The target was dynein light chain roadblock-type 2 from Caligus.

Target sequence: MMLVEEMEEKFNRIVSHTRNEDVLGGLIIDEEGSVIKSSLDNKLTETYADFLAELVGSARKLFKNIEDDVTFLRYSTKKFNVMIALDKNFLFIVLTSSYIVASN

Starting binder: RRRRRRRRRRRRRRASLVEALRRYGQRTVNRALDRYERLMRRYPAGLRPPPPPQSPGEIVIEIYVERPNSDEPRVVRLRLRLRRR

All structures were computed, and every change in binding is a prediction drawn from the modelled interface, not a measurement.

Given V65L, the binder was predicted to bind no differently. In the binder's first strand, Leu65 kept valine's contacts with target Phe63 and Asp68 and also reached Val70. The extra reach brought no evident benefit, and the starting design remained the baseline.

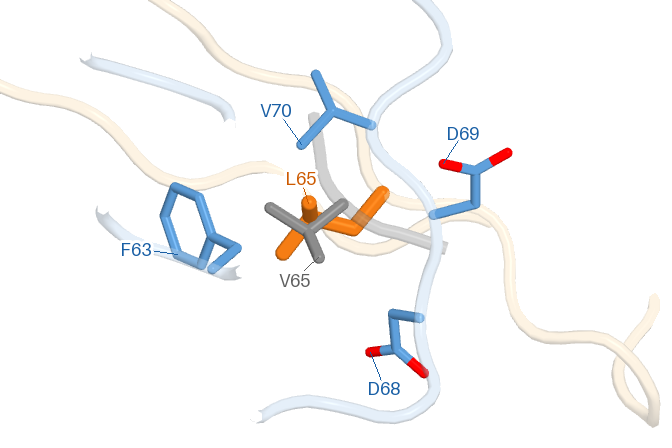
V65L beside target Phe63, Asp68 and Val70, with the old side chain gray, the new one orange and target residues blue. These views use one predicted model apiece and draw its polar contacts as dashes; a bond that most other predictions lack is treated as absent in the text.

Placed in the baseline, E37D/Q54V/E62D/V65L seemed favorable to predicted binding. In the binder's second helix, Asp37 added a salt bridge to target Arg13. Loop residue Val54 lay against target Ser76, Thr77 and Lys78, where glutamine had found no steady partner. Asp62 retained the backbone pairing and salt bridge with target Arg74, and Leu65 again reached Val70. Since V65L alone had been neutral, the gain probably involved the other swaps, and all four were carried forward.

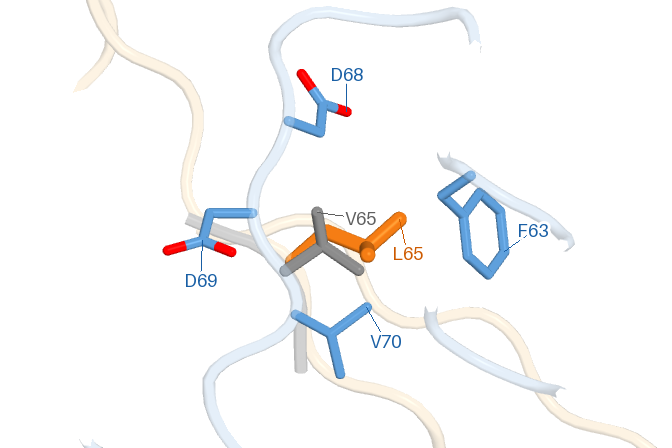
V65L near target Phe63, Asp68, Asp69 and Val70.

Judged against the new baseline, the I61L mutant's modelled hold was neither firmer nor looser. This strand position still touched target Leu73 and Tyr75, and leucine added Leu55. The hydrophobic patch apparently accepted either isomer, and Ile61 stayed.

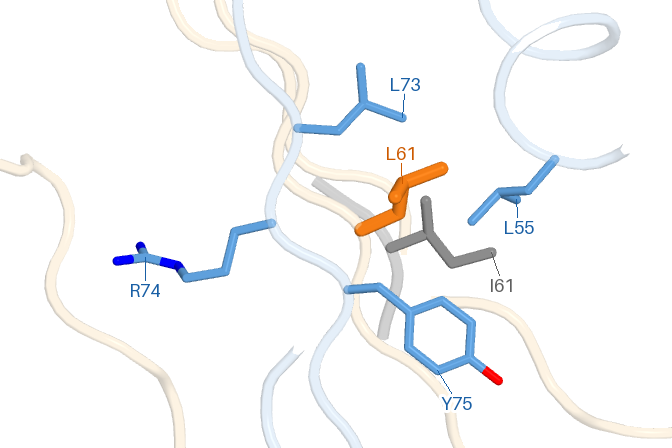
I61L among target Leu55, Leu73 and Tyr75.

With A15M, the binder was expected to bind about as well as before. In the loop preceding the first helix, alanine had only grazed target Val35, whereas Met15 formed a backbone hydrogen bond with it and leaned on target Ile36. Binder Ala20 lost Ile36, perhaps making this an even trade. The swap was dropped.

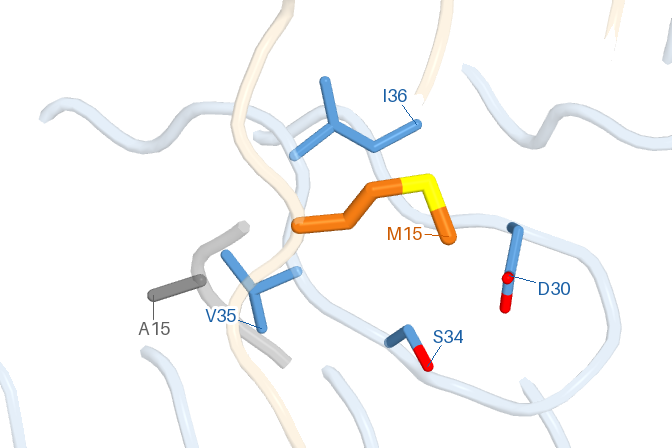
A15M by target Val35 and Ile36, with the old binder laid onto the new pose.

Y36A appeared to favor binding in the model and was adopted. From the second helix, Tyr36 had touched target Phe11, Ile14, Ile28, Phe92 and Val94 and hydrogen-bonded to the Ile93 backbone, while alanine touched only Phe92. However, binder Met40 now reached target Ile84, and binder Arg35 bonded to the target's Leu86 backbone. The bulky ring may have kept the helix from settling, despite its own contacts.

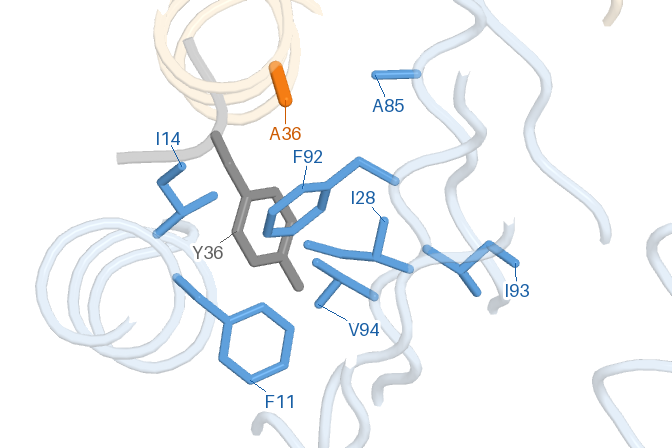
Y36A facing target Phe11, Ile14, Ile28, Phe92 and Val94.

Compared with that baseline, R13V/Q26H/L39F/E66L had a looser predicted hold and was discarded. Binder Val13 lost arginine's backbone pairing with target Val35, and Phe39 in the second helix kept target Ala85 but lost Phe72. His26 and Leu66 preserved their predecessors' contacts. Either loss could have mattered, but no swap was tested alone.

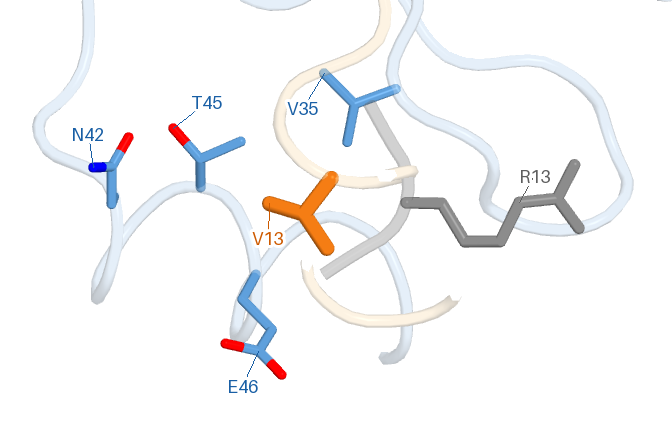
R13V near target Val35, Asn42 and Glu46, with the old binder laid onto the new pose.

A binder given A36L was predicted to bind worse, so Ala36 stayed. Leucine recovered target Phe11, Ile14 and Ile28, but binder Met40, a turn along the helix, lost target Phe72, Ile84 and Ala85. With both tyrosine and leucine trailing alanine, bulk at position 36 seemed to interfere with the seating of its neighbor, even on a hydrophobic surface.

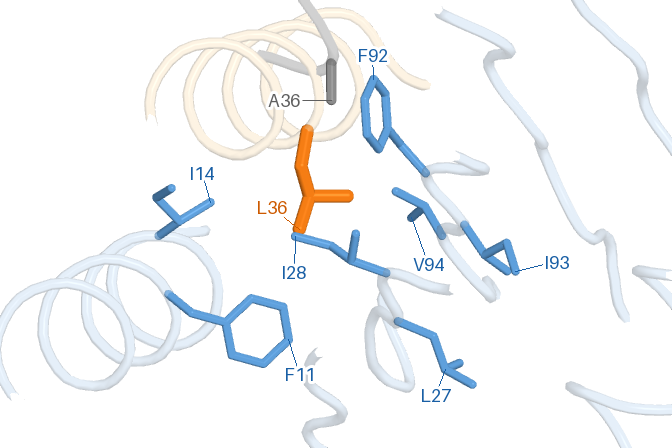
A36L against target Phe11, Ile14, Ile28 and Phe92.

R12Q seemed inconsequential for computed binding and was not kept. Neither arginine nor glutamine at this binder loop position had a steady target partner. Nearby loop contacts shifted, with no apparent net effect.

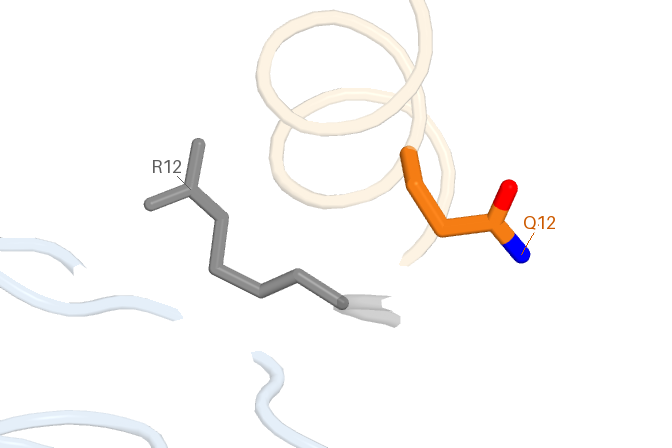
R12Q, with the old binder laid onto the new pose and no target residue close enough to draw.

Against the baseline, R31H/L33R held the target less firmly in the model. Both swaps lay in the second helix. His31 gave up arginine's salt bridge to target Asp87, while Arg33 lost leucine's packing on target Met7 and Phe92 and brought a positive charge near target Lys10. Both changes looked chemically unfavorable, though their shares were unresolved, and neither was retained.

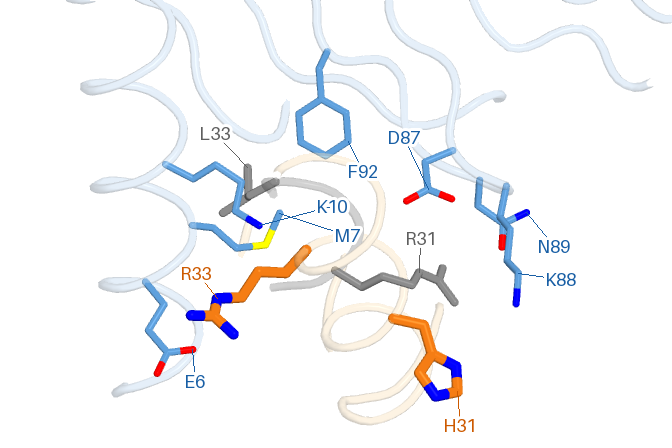
R31H/L33R near target Met7, Lys10, Asp87 and Phe92.

With M40F/P44V, the binder was expected to bind better. Phe40 occupied much the same site as methionine, among target Ile14, Phe72, Met83, Ala85, Phe92 and Val94, gaining His17 and losing Ile84. Val44 kept proline's contacts with target Phe72 and Met83 and added Thr18. A rigid ring may have filled the hydrophobic site better, and removing proline may have steadied the second helix. The pair joined the baseline, with the credit undivided.

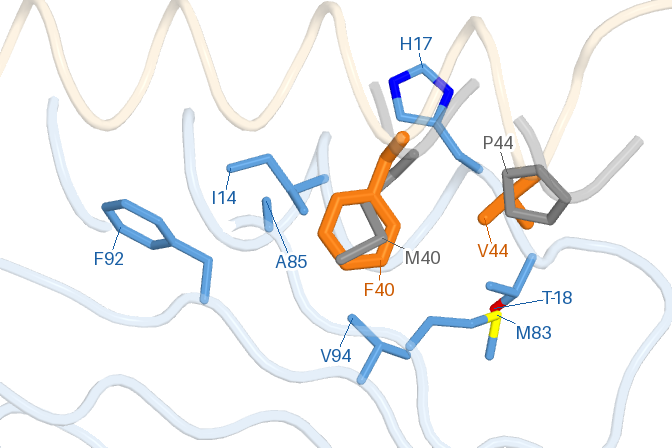
M40F/P44V by target Ile14, His17, Thr18, Met83 and Phe92.

Placed in this baseline, S16G made no apparent difference to predicted binding. Serine and glycine alike only brushed target Val35 and Ile36 from the binder's loop, so the hydroxyl probably contributed little. Ser16 remained.

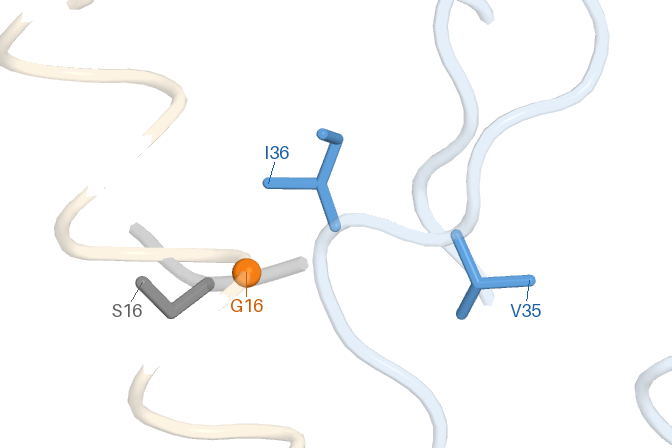
S16G beside target Val35 and Ile36.

The L17I mutant's computed hold was about as firm as the baseline's. In the first helix, Ile17 kept target Val4 and Glu8 but exchanged Ile36 for Met7, which binder Leu21 stopped touching. The packing seemed merely redistributed, and Leu17 was kept.

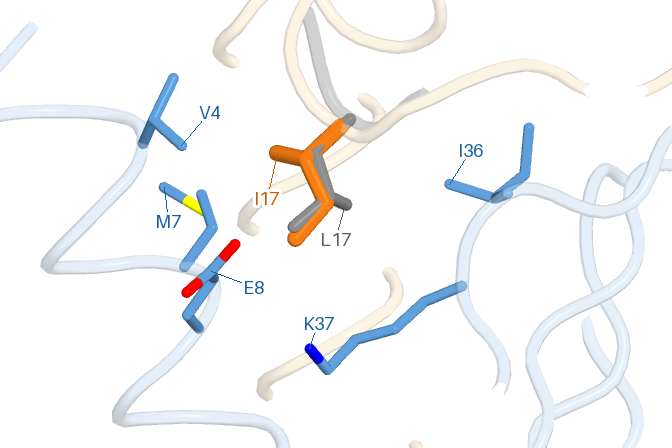
L17I among target Val4, Met7, Glu8 and Ile36.

Given L21M/D34F/F40Y/I59F, the binder was predicted to bind much as before. Met21 added target Val4, Phe34 lost aspartate's salt bridge to target Lys10, and Phe59 stayed on target Tyr75. Tyr40 sat in phenylalanine's site and hydrogen-bonded to the target backbone at Met83, Phe92 and Val94. Gains and losses may have cancelled, or each may have been small. The baseline stood.

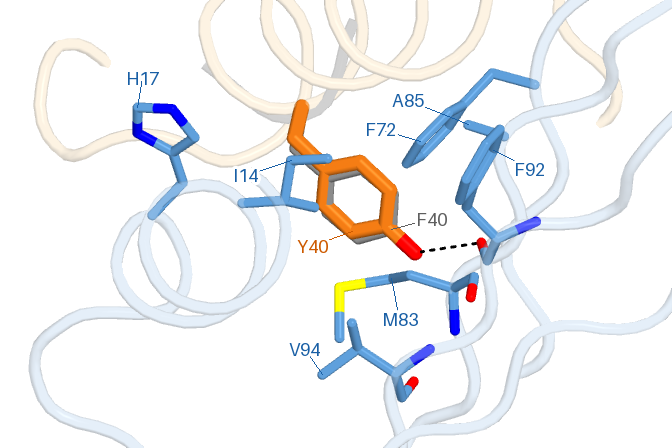
F40Y near target Ile14, Met83, Phe92 and Val94.

R12P/I59A appeared inconsequential for modelled binding and was set aside. Pro12 touched target Glu46, where arginine had no lasting contact, and Ala59 still met target Tyr75. The binder's strand apparently did not need a large side chain at position 59.

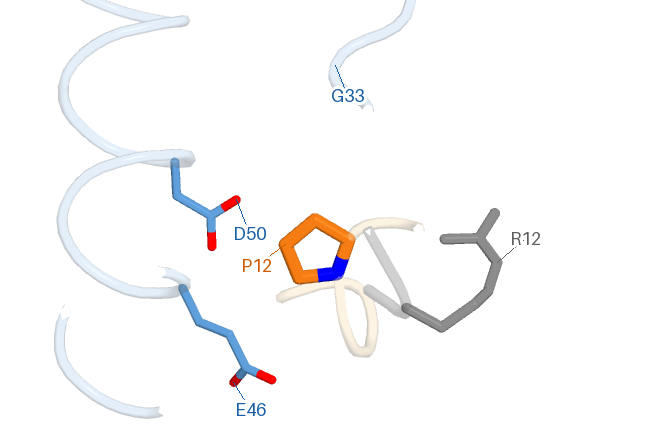
R12P near target Gly33, Glu46 and Asp50.

Relative to the baseline, A32R/Y43Q/P51T/D62W had a far looser predicted hold and was rejected. In the second helix, Arg32 formed a salt bridge with target Asp87 but came close to the like-charged Lys88, and Gln43 lost a backbone hydrogen bond to target Arg74. Trp62 kept the strand pairing but removed a negative charge beside Arg74, which Thr51 scarcely reached. Crowding at position 32 and poorer charge matching were plausible causes, neither of them isolated.

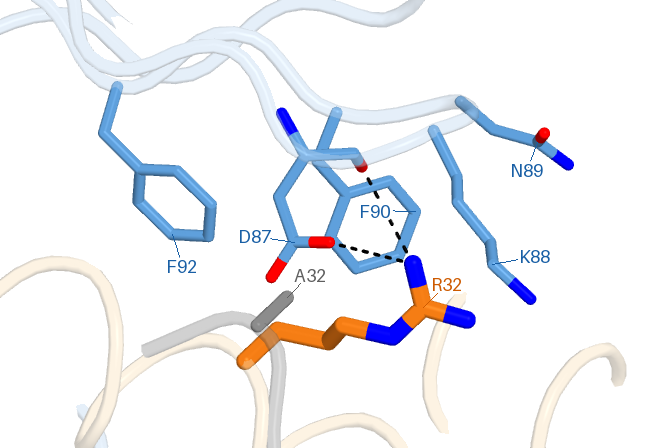
A32R by target Asp87, Lys88, Phe90 and Phe92.

With R11V/A32F/I59R/Y64K, the binder was expected to bind far worse, and the baseline was retained. Val11 stayed marginal, Phe32 added target Ile28 and Leu91, and Arg59 hydrogen-bonded to target Tyr75. Lys64 kept tyrosine's backbone pairing with target Thr71 and Phe72, but put a flexible, charged chain against Phe72 in place of a ring. Elsewhere, binder Leu33 lost target Phe11 and binder Phe40 lost target His17, hinting at a displaced helix. The contacts alone did not explain so large a drop.

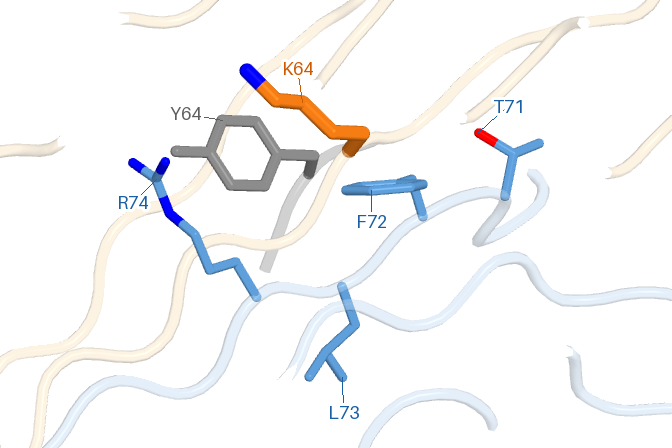
Y64K beside target Thr71, Phe72 and Arg74.

R8F/A32W/F40Y/P49A seemed unfavorable to predicted binding and was not adopted. Binder loop residues Phe8 and Ala49 had no steady partners, and Tyr40 repeated its backbone hydrogen bonds. Trp32 added target Leu91 and a bond to the Phe90 backbone, while the binder's first helix lost contacts from Leu17 to target Ile36 and from Tyr24 to target Asn89. Because F40Y had appeared in a neutral mutant, bulk at position 32 was the likelier cause, though this remained an inference.

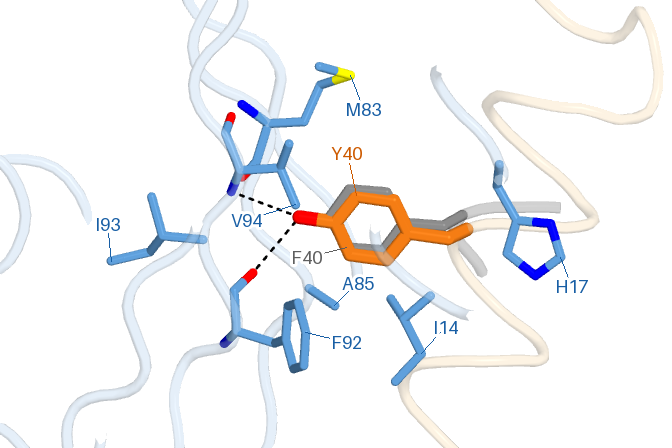
F40Y among target His17, Met83, Phe92 and Val94.

The best design carried Y36A/E37D/M40F/P44V/Q54V/E62D/V65L. Its predicted binding was far better than the start's, and its interface was modelled with confidence.

Final binder: RRRRRRRRRRRRRRASLVEALRRYGQRTVNRALDRADRLFRRYVAGLRPPPPPVSPGEIVIDIYLERPNSDEPRVVRLRLRLRRR

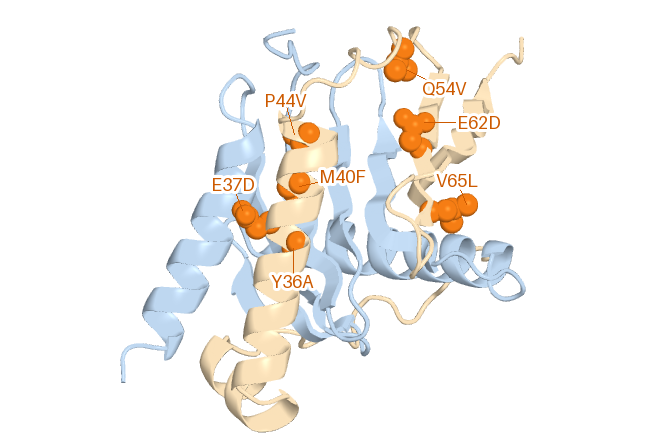
The final complex, with the target pale blue, the binder pale orange and side chains that differ from the start as orange spheres.

Overall, the predictions favored a binder whose second helix lay closely along the target's hydrophobic face. That meant an aromatic ring at binder position 40 among target Ile14, Phe72, Met83 and Phe92, and nonpolar Leu33, Leu39 and Val44 around it. Small side chains were preferred at position 36 and, less certainly, at 32. At the edges, binder Arg23 paired with target Asp30 and Glu32, and binder Arg35 with target Asp87.

The binder's strand paired its backbone with the target between Asp69 and Ser76. It presented hydrophobic side chains at 61, 63 and 65 toward target Leu73, Phe63 and Val70, with Tyr64 on target Phe72. Binder positions 12, 15, 16 and 59 tolerated the swaps seen in neutral mutants, as did 17 and 61 with leucine or isoleucine. The predictions argued against bulk at 36, and more tentatively against bulk at 32 or positive charge in place of Leu33 or Tyr64, however many new contacts a side chain offered.